# Fitting a nanobody to Spore-associated protein A

The site on Spore-associated protein A mixes hydrophobic, polar and charged residues across strands and loops. Covering a hydrophobic group is usually favorable, but stripping water from a polar one costs energy unless a new partner takes its place. A nanobody has to manage both with a single surface.

Target sequence: MSRLRTAVRAAASVSVLTAAVLTAPQAVAAEQPAPVAAAANVCGTGYTLRKAIPLPLGTDPGERLATLFAYENGGKGCVILDNNVGRSRYMFVQVCKVGGTSCDKNSGNFSEYAGPVYVSGFACAPVTAKMGTSSSSLYIDYKSDYVFPCG

Starting nanobody sequence: QVQLVESGGALVQPGGSLRLSCAASGFTISIYVMRWYRQAPGKEREWVAGINYEGSLTSYEDSVEGRFTISRDDARNTVYLQMNSLKPEDTAVYYCTKHGFDEELQFPETYWGQGTQVTVSS

Structure prediction before any mutation:
């Protein structure tokens, strides 16, 4: 994981992560960026962010313990589960093709994030995210078929 | 530009106290997870304490729990680590970090300060 990034952009519009889906960008002045190779996210070249889900569900986004990030590249999907606790925790993230027959998963004790995990066709793909003090003591046990578009 | 500047590190005797400060500039800490790490000579960096944004959740490495307190002051854009009952094994460079979504990278990232030296010696 790269820890060195240039953070010179002044657009703090995504400074409210839970509103990333809802955020109107704070306009950076109309600078015409040259074709600068955008720094690749952890999912790799071509993946763009589609969804950020604060977990557990129903919690005030400012008190979230984790954030599930979903990225798309054409028909392919990538998921990470970000650690918002500030301490190493058991984390598990998984994505499967629809029907649950071909899965990619990553689990362990992580201080930054779990993943990335990939699916070659994201439509209706089930995503699972878990977090807790151990694999047997979870305070997040999330599963949804609707993290990616299902239609 | 994003900067994290740690201060307050010093030489102290065992049982003493120090308060570390992490002054942030170029961003507001209120929406980021802030953490303290430390690195003793010849060892890997280790997590020490973390505070979720809005300060509703704090957590500590087992060997410092009860002795160290992480806090934040959003008006001063500063995070603190109060260190009490210091022991020789607390000797390390202490780093402040910011963790959260990076708009340019479009994923979460961690940024590090330069560190402040804490030395606990008899």

All structures and binding outcomes here are computed predictions, not laboratory measurements. Residues are numbered sequentially along each chain, without an antibody numbering scheme. Each variant is made from the best design so far, called the template, and compared with it. The first template is the starting nanobody, which has no reliable placement on the target.

## R35V

What happens when the binder's R35, in CDR1, becomes valine?

Prediction: R35V scores below the template and is dropped. A long, positive hydrogen-bond donor gives way to a short hydrophobic branch. Neither design docks convincingly, so no particular contact explains the loss.

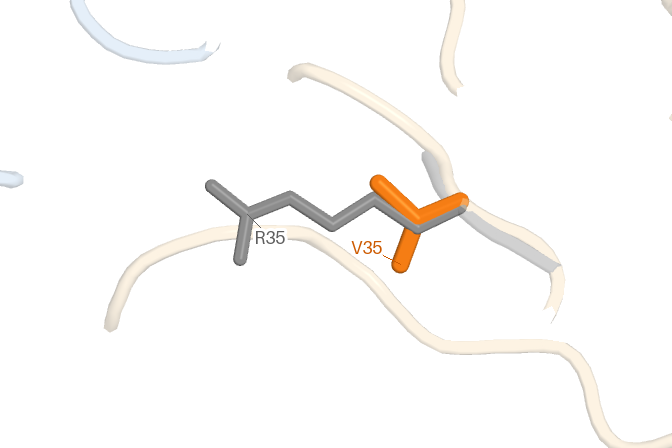
R35V, with the old binder laid onto the new pose, the old side chain gray and the new one orange; target residues, blue in other close-ups, are too distant to draw. Each close-up shows one of several predicted models, with close polar atoms joined by dashes; the discussion ignores those that don't recur across predictions.

## L105F

How does phenylalanine compare with the binder's L105 in CDR3?

Prediction: The variant scores below the template, so leucine stays. The position remains hydrophobic but gains a larger, flat ring. With both poses uncertain, the cause is unresolved.

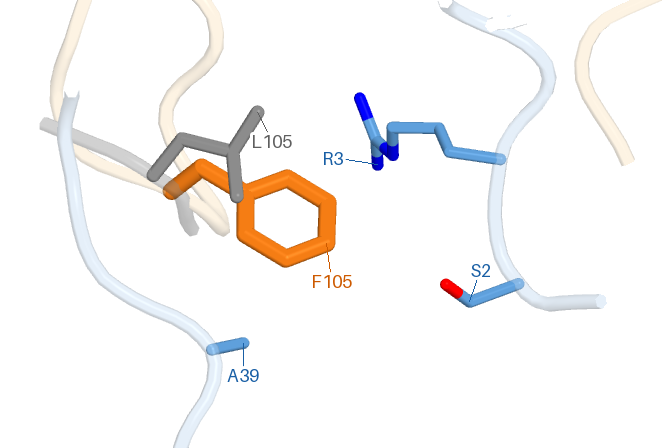
L105F with target S2, R3 and A39, the old binder overlaid on the new pose.

## Y53A

What follows from trimming the binder's Y53, in CDR2, to alanine?

Prediction: Y53A scores about level with the template, which is retained. Neither design has a dependable pose, but the result suggests that the ring and hydroxyl give little net benefit in this background.

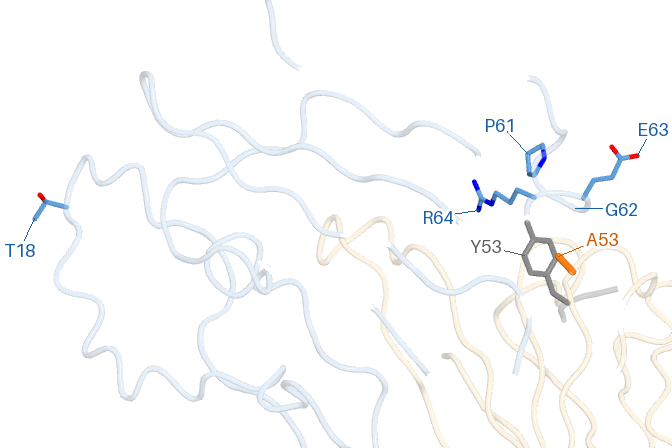
Y53A with target T18, P61, G62, E63 and R64.

## H99N + F101W

How does the binder fare with asparagine for H99 and tryptophan for F101, both in CDR3?

Prediction: The pair scores below the template and is set aside. One change replaces an imidazole with a smaller amide, while the other enlarges an aromatic side chain. Either could be responsible, and there are no trustworthy contacts to consult.

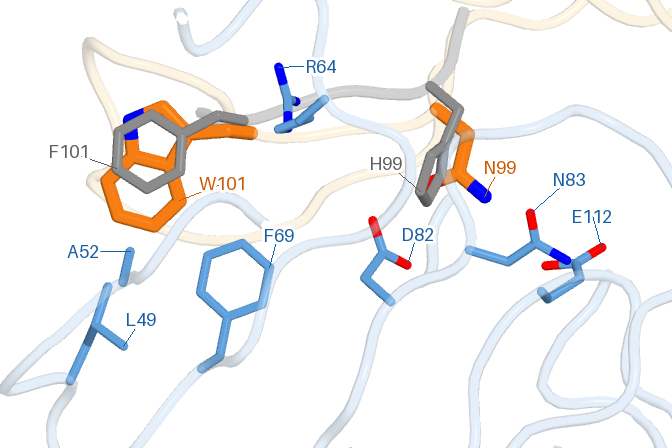
H99N + F101W with target residues including L49, F69, D82 and E112, the old binder overlaid on the new pose.

## E104V + Q106Y

What if the binder's CDR3 takes valine for E104 and tyrosine for Q106?

Prediction: Together they score below the template, and neither is kept. The loop loses a negative charge and gains hydrophobic surface, yet its placement stays uncertain. The two effects cannot be separated.

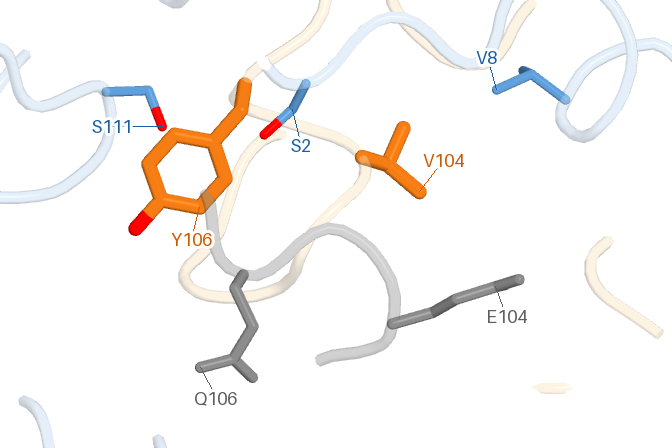
E104V + Q106Y with target S2, V8 and S111, the old binder overlaid on the new pose.

## G50L

What comes of giving the binder's G50, in CDR2, a leucine side chain?

Prediction: G50L scores below the template, so glycine remains. Leucine needs more room and allows fewer backbone conformations. Either might matter, but neither design is placed well enough to tell.

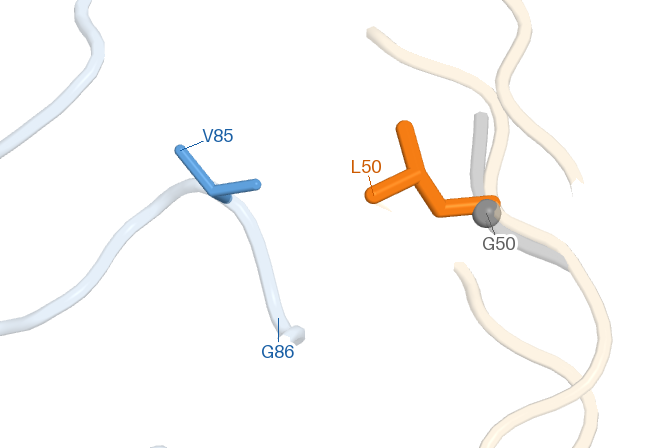
G50L with target V85 and G86, the old binder overlaid on the new pose.

## Y53S + T58K

How do serine for Y53 and lysine for T58 act together in the binder's CDR2?

Prediction: This variant scores above the template and replaces it, carrying both changes forward. The binder now adopts a well-defined pose. Its S53 hydrogen-bonds to the backbone of target G62, while its K58 makes no lasting target contact.

A small hydroxyl side chain is well suited to approaching a loop backbone. Since alanine made little difference, removing the tyrosine ring seems insufficient by itself. Serine is never tested alone, however, so the gain belongs to the pair.

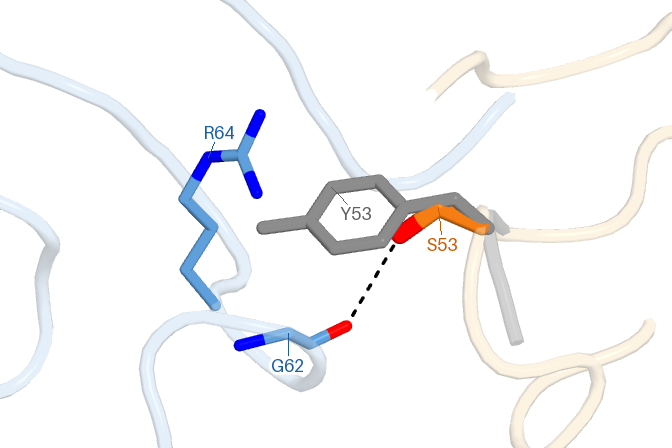
Y53S with target G62 and R64, the old binder overlaid on the new pose.

## T110K

What is the effect of lysine in place of the binder's T110 in CDR3?

Prediction: T110K scores far below the template and is discarded. Threonine hydrogen-bonds to target E112, whereas the lysine variant has no settled pose. A positive charge might seem a natural partner for glutamate, but the result suggests that the reach and geometry of the short hydroxyl group matter more.

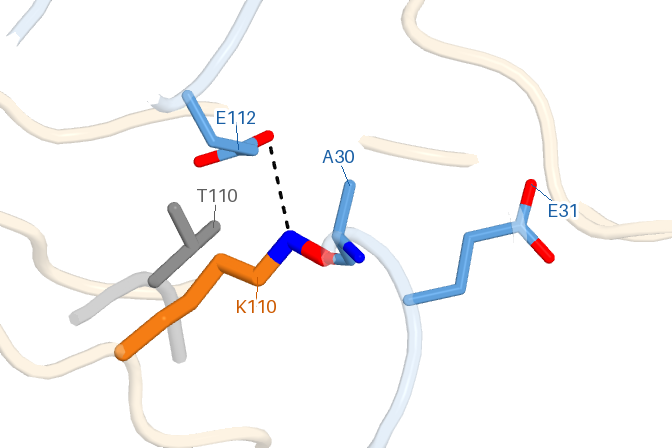
T110K with target A30, E31 and E112.

## S59L

How does the binder respond when S59 in CDR2 becomes leucine?

Prediction: With leucine it scores far below the template, so serine stays. Binder S59 rests against target R87, and after the change the docking becomes unreliable. A bulky hydrocarbon may crowd the arginine where a small polar group fits.

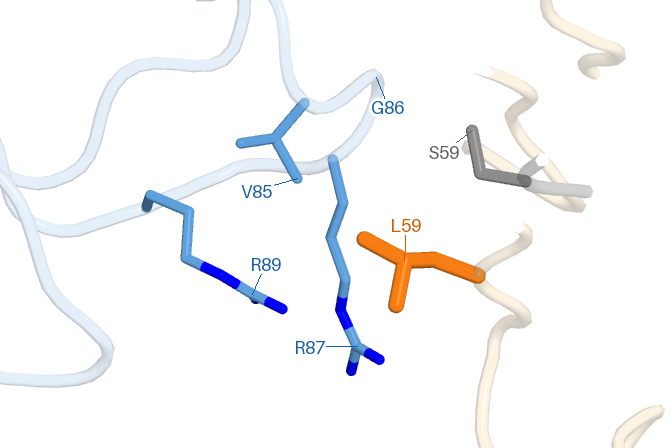
S59L with target V85, G86, R87 and R89.

## P108I

What does exchanging the binder's P108 for isoleucine do in CDR3?

Prediction: The variant scores far below the template and is not kept. Proline nestles against F69, I80 and D82 on the target's strands, while isoleucine leaves the binder without a clear placement. Hydrophobicity alone appears insufficient. Proline's compact ring also restrains the backbone, which may hold CDR3 in a matching shape.

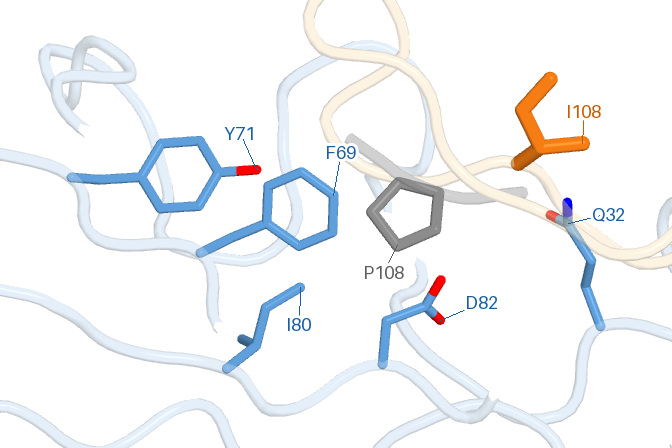
P108I laid onto the template's pose, with target Q32, F69, Y71, I80 and D82.

## R35N

On the current template, how does asparagine serve in place of the binder's R35 in CDR1?

Prediction: R35N scores far below the template, and arginine is retained. R35 hydrogen-bonds to the backbones of target G86 and S111 and lies against G86. The variant has no dependable pose. Asparagine can donate hydrogen bonds too, but probably cannot reach as far, a reading consistent with the earlier loss for the short valine.

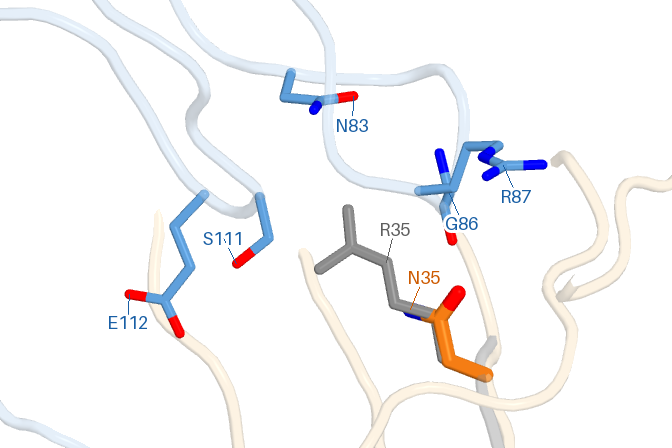
R35N laid onto the template's pose, with target N83, G86, R87, S111 and E112.

## R35Y + P108M

What if the binder carries tyrosine for R35 in CDR1 and methionine for P108 in CDR3?

Prediction: The combination scores far below the template and is dropped. It removes both the arginine that bonds to the backbone of target G86 and S111 and the proline that meets target F69, I80 and D82, and no convincing pose remains. Tyrosine lacks arginine's array of donors, and methionine lacks proline's rigidity, but their shares of the loss are unknown.

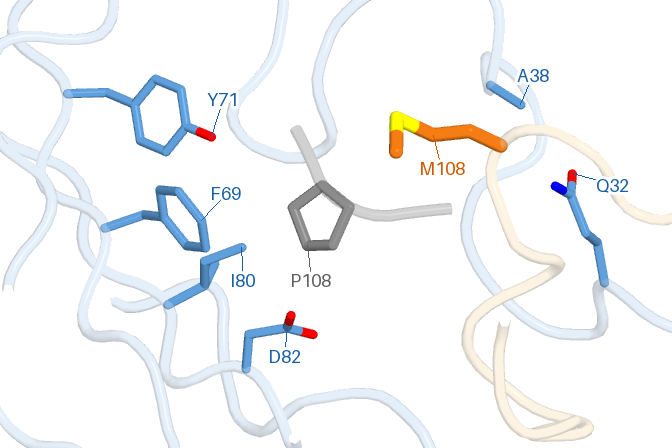
P108M laid onto the template's pose, with target residues including F69, Y71, I80 and D82.

## S53Y + P108N

What results from returning the binder's S53 to tyrosine in CDR2 while changing P108 to asparagine in CDR3?

Prediction: This pair scores far below the template, which stands. Serine's bond to the target G62 backbone and proline's fit against the strands give way to an uncertain pose. A polar amide may suit target F69 and I80 poorly, and tyrosine may be too large near G62, though neither effect is isolated.

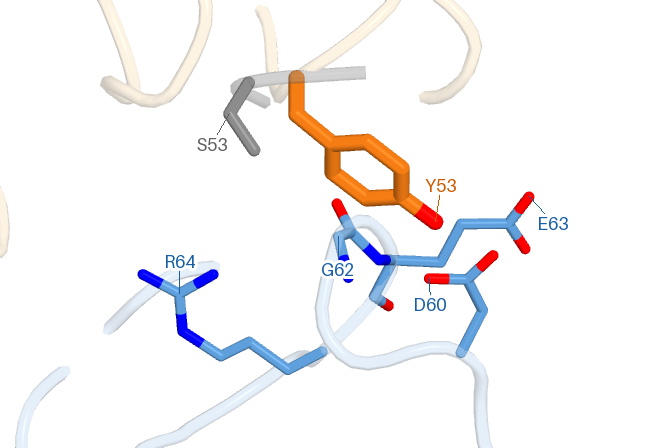
S53Y laid onto the template's pose, with target D60, G62, E63 and R64.

## E54R

What happens when the binder's E54, in CDR2, reverses its charge to become arginine?

Prediction: E54R scores far above the template and takes its place. Glutamate puts a negative charge close to the negative target D60. Arginine forms a salt bridge with D60 instead and still lies against target G62 and E63. Turning repulsion into attraction is the likely explanation, although the pose also shifts, so other adjustments may contribute.

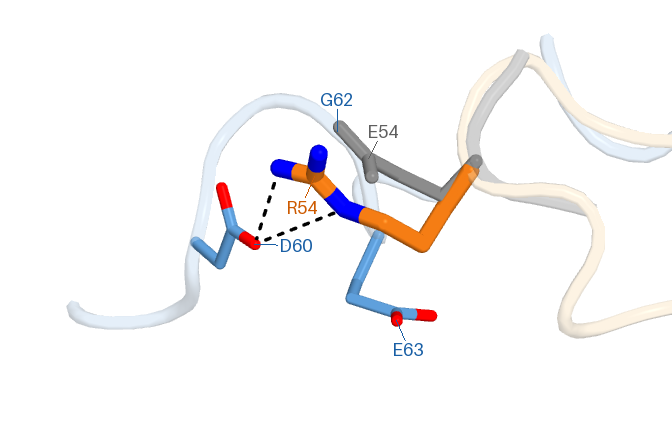
E54R with target D60, G62 and E63.

## I31N

How does asparagine compare with the binder's I31 in CDR1?

Prediction: I31N scores above the template and is carried forward. Both side chains only graze target R64, so direct contacts do not explain the gain. The pose shifts, and a polar residue may be better suited to the edge of the interface, but that is conjecture.

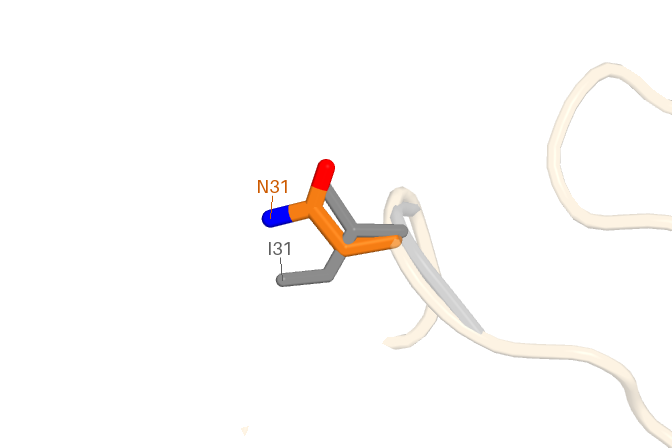
I31N, with the old binder overlaid on the new pose and no target residue near enough to draw.

## The resulting design and its interface

The best design overall carries I31N + Y53S + E54R + T58K. It scores far above the starting nanobody and has a confidently predicted interface.

Final nanobody sequence: QVQLVESGGALVQPGGSLRLSCAASGFTISNYVMRWYRQAPGKEREWVAGINSRGSLKSYEDSVEGRFTISRDDARNTVYLQMNSLKPEDTAVYYCTKHGFDEELQFPETYWGQGTQVTVSS

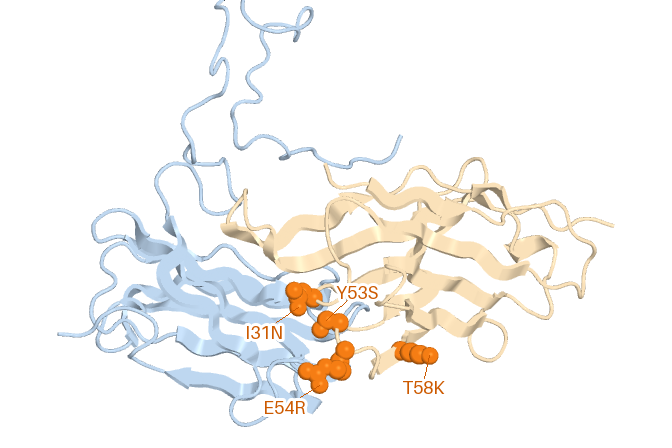
The whole final complex, with the target pale blue, the binder pale orange and the side chains changed by I31N + Y53S + E54R + T58K as orange spheres.

Over the target's strands, the predictions favor a CDR3 that combines rings with well-placed polar groups. Binder P108 fits against target F69, I80 and D82, and binder F101 covers target L49 and F69. Nearby, binder F107 lies along the target loop of A40, N41 and V42. Hydrogen bonds join binder H99 to target D82, binder T110 to target E112, and the backbone of binder Q106 to target Y71.

At the target's acidic loop, the predictions favor a long, positive side chain at binder position 54, where arginine ends up bridging to target D60 and E63. Binder S56 also hydrogen-bonds to E63. Binder S53 and K58 are supported only as a pair, and N31 is preferred to isoleucine without an evident contact to explain it.

Elsewhere, a long donor is favored at binder position 35, whose arginine keeps its bond to the target S111 backbone, and a small polar residue at position 59, against target R87. Binder V33 and L57 meet target N84 and V85 respectively, while framework W47 bonds to the target G86 backbone and leans on R87, though no variant tests these three.

The predictions argue against an acid facing target D60, leucine at binder position 50 or 59, and the tested replacements for binder R35, P108 and T110. They favor complementary charge and hydrophobic contact where the side chain's length and shape also fit.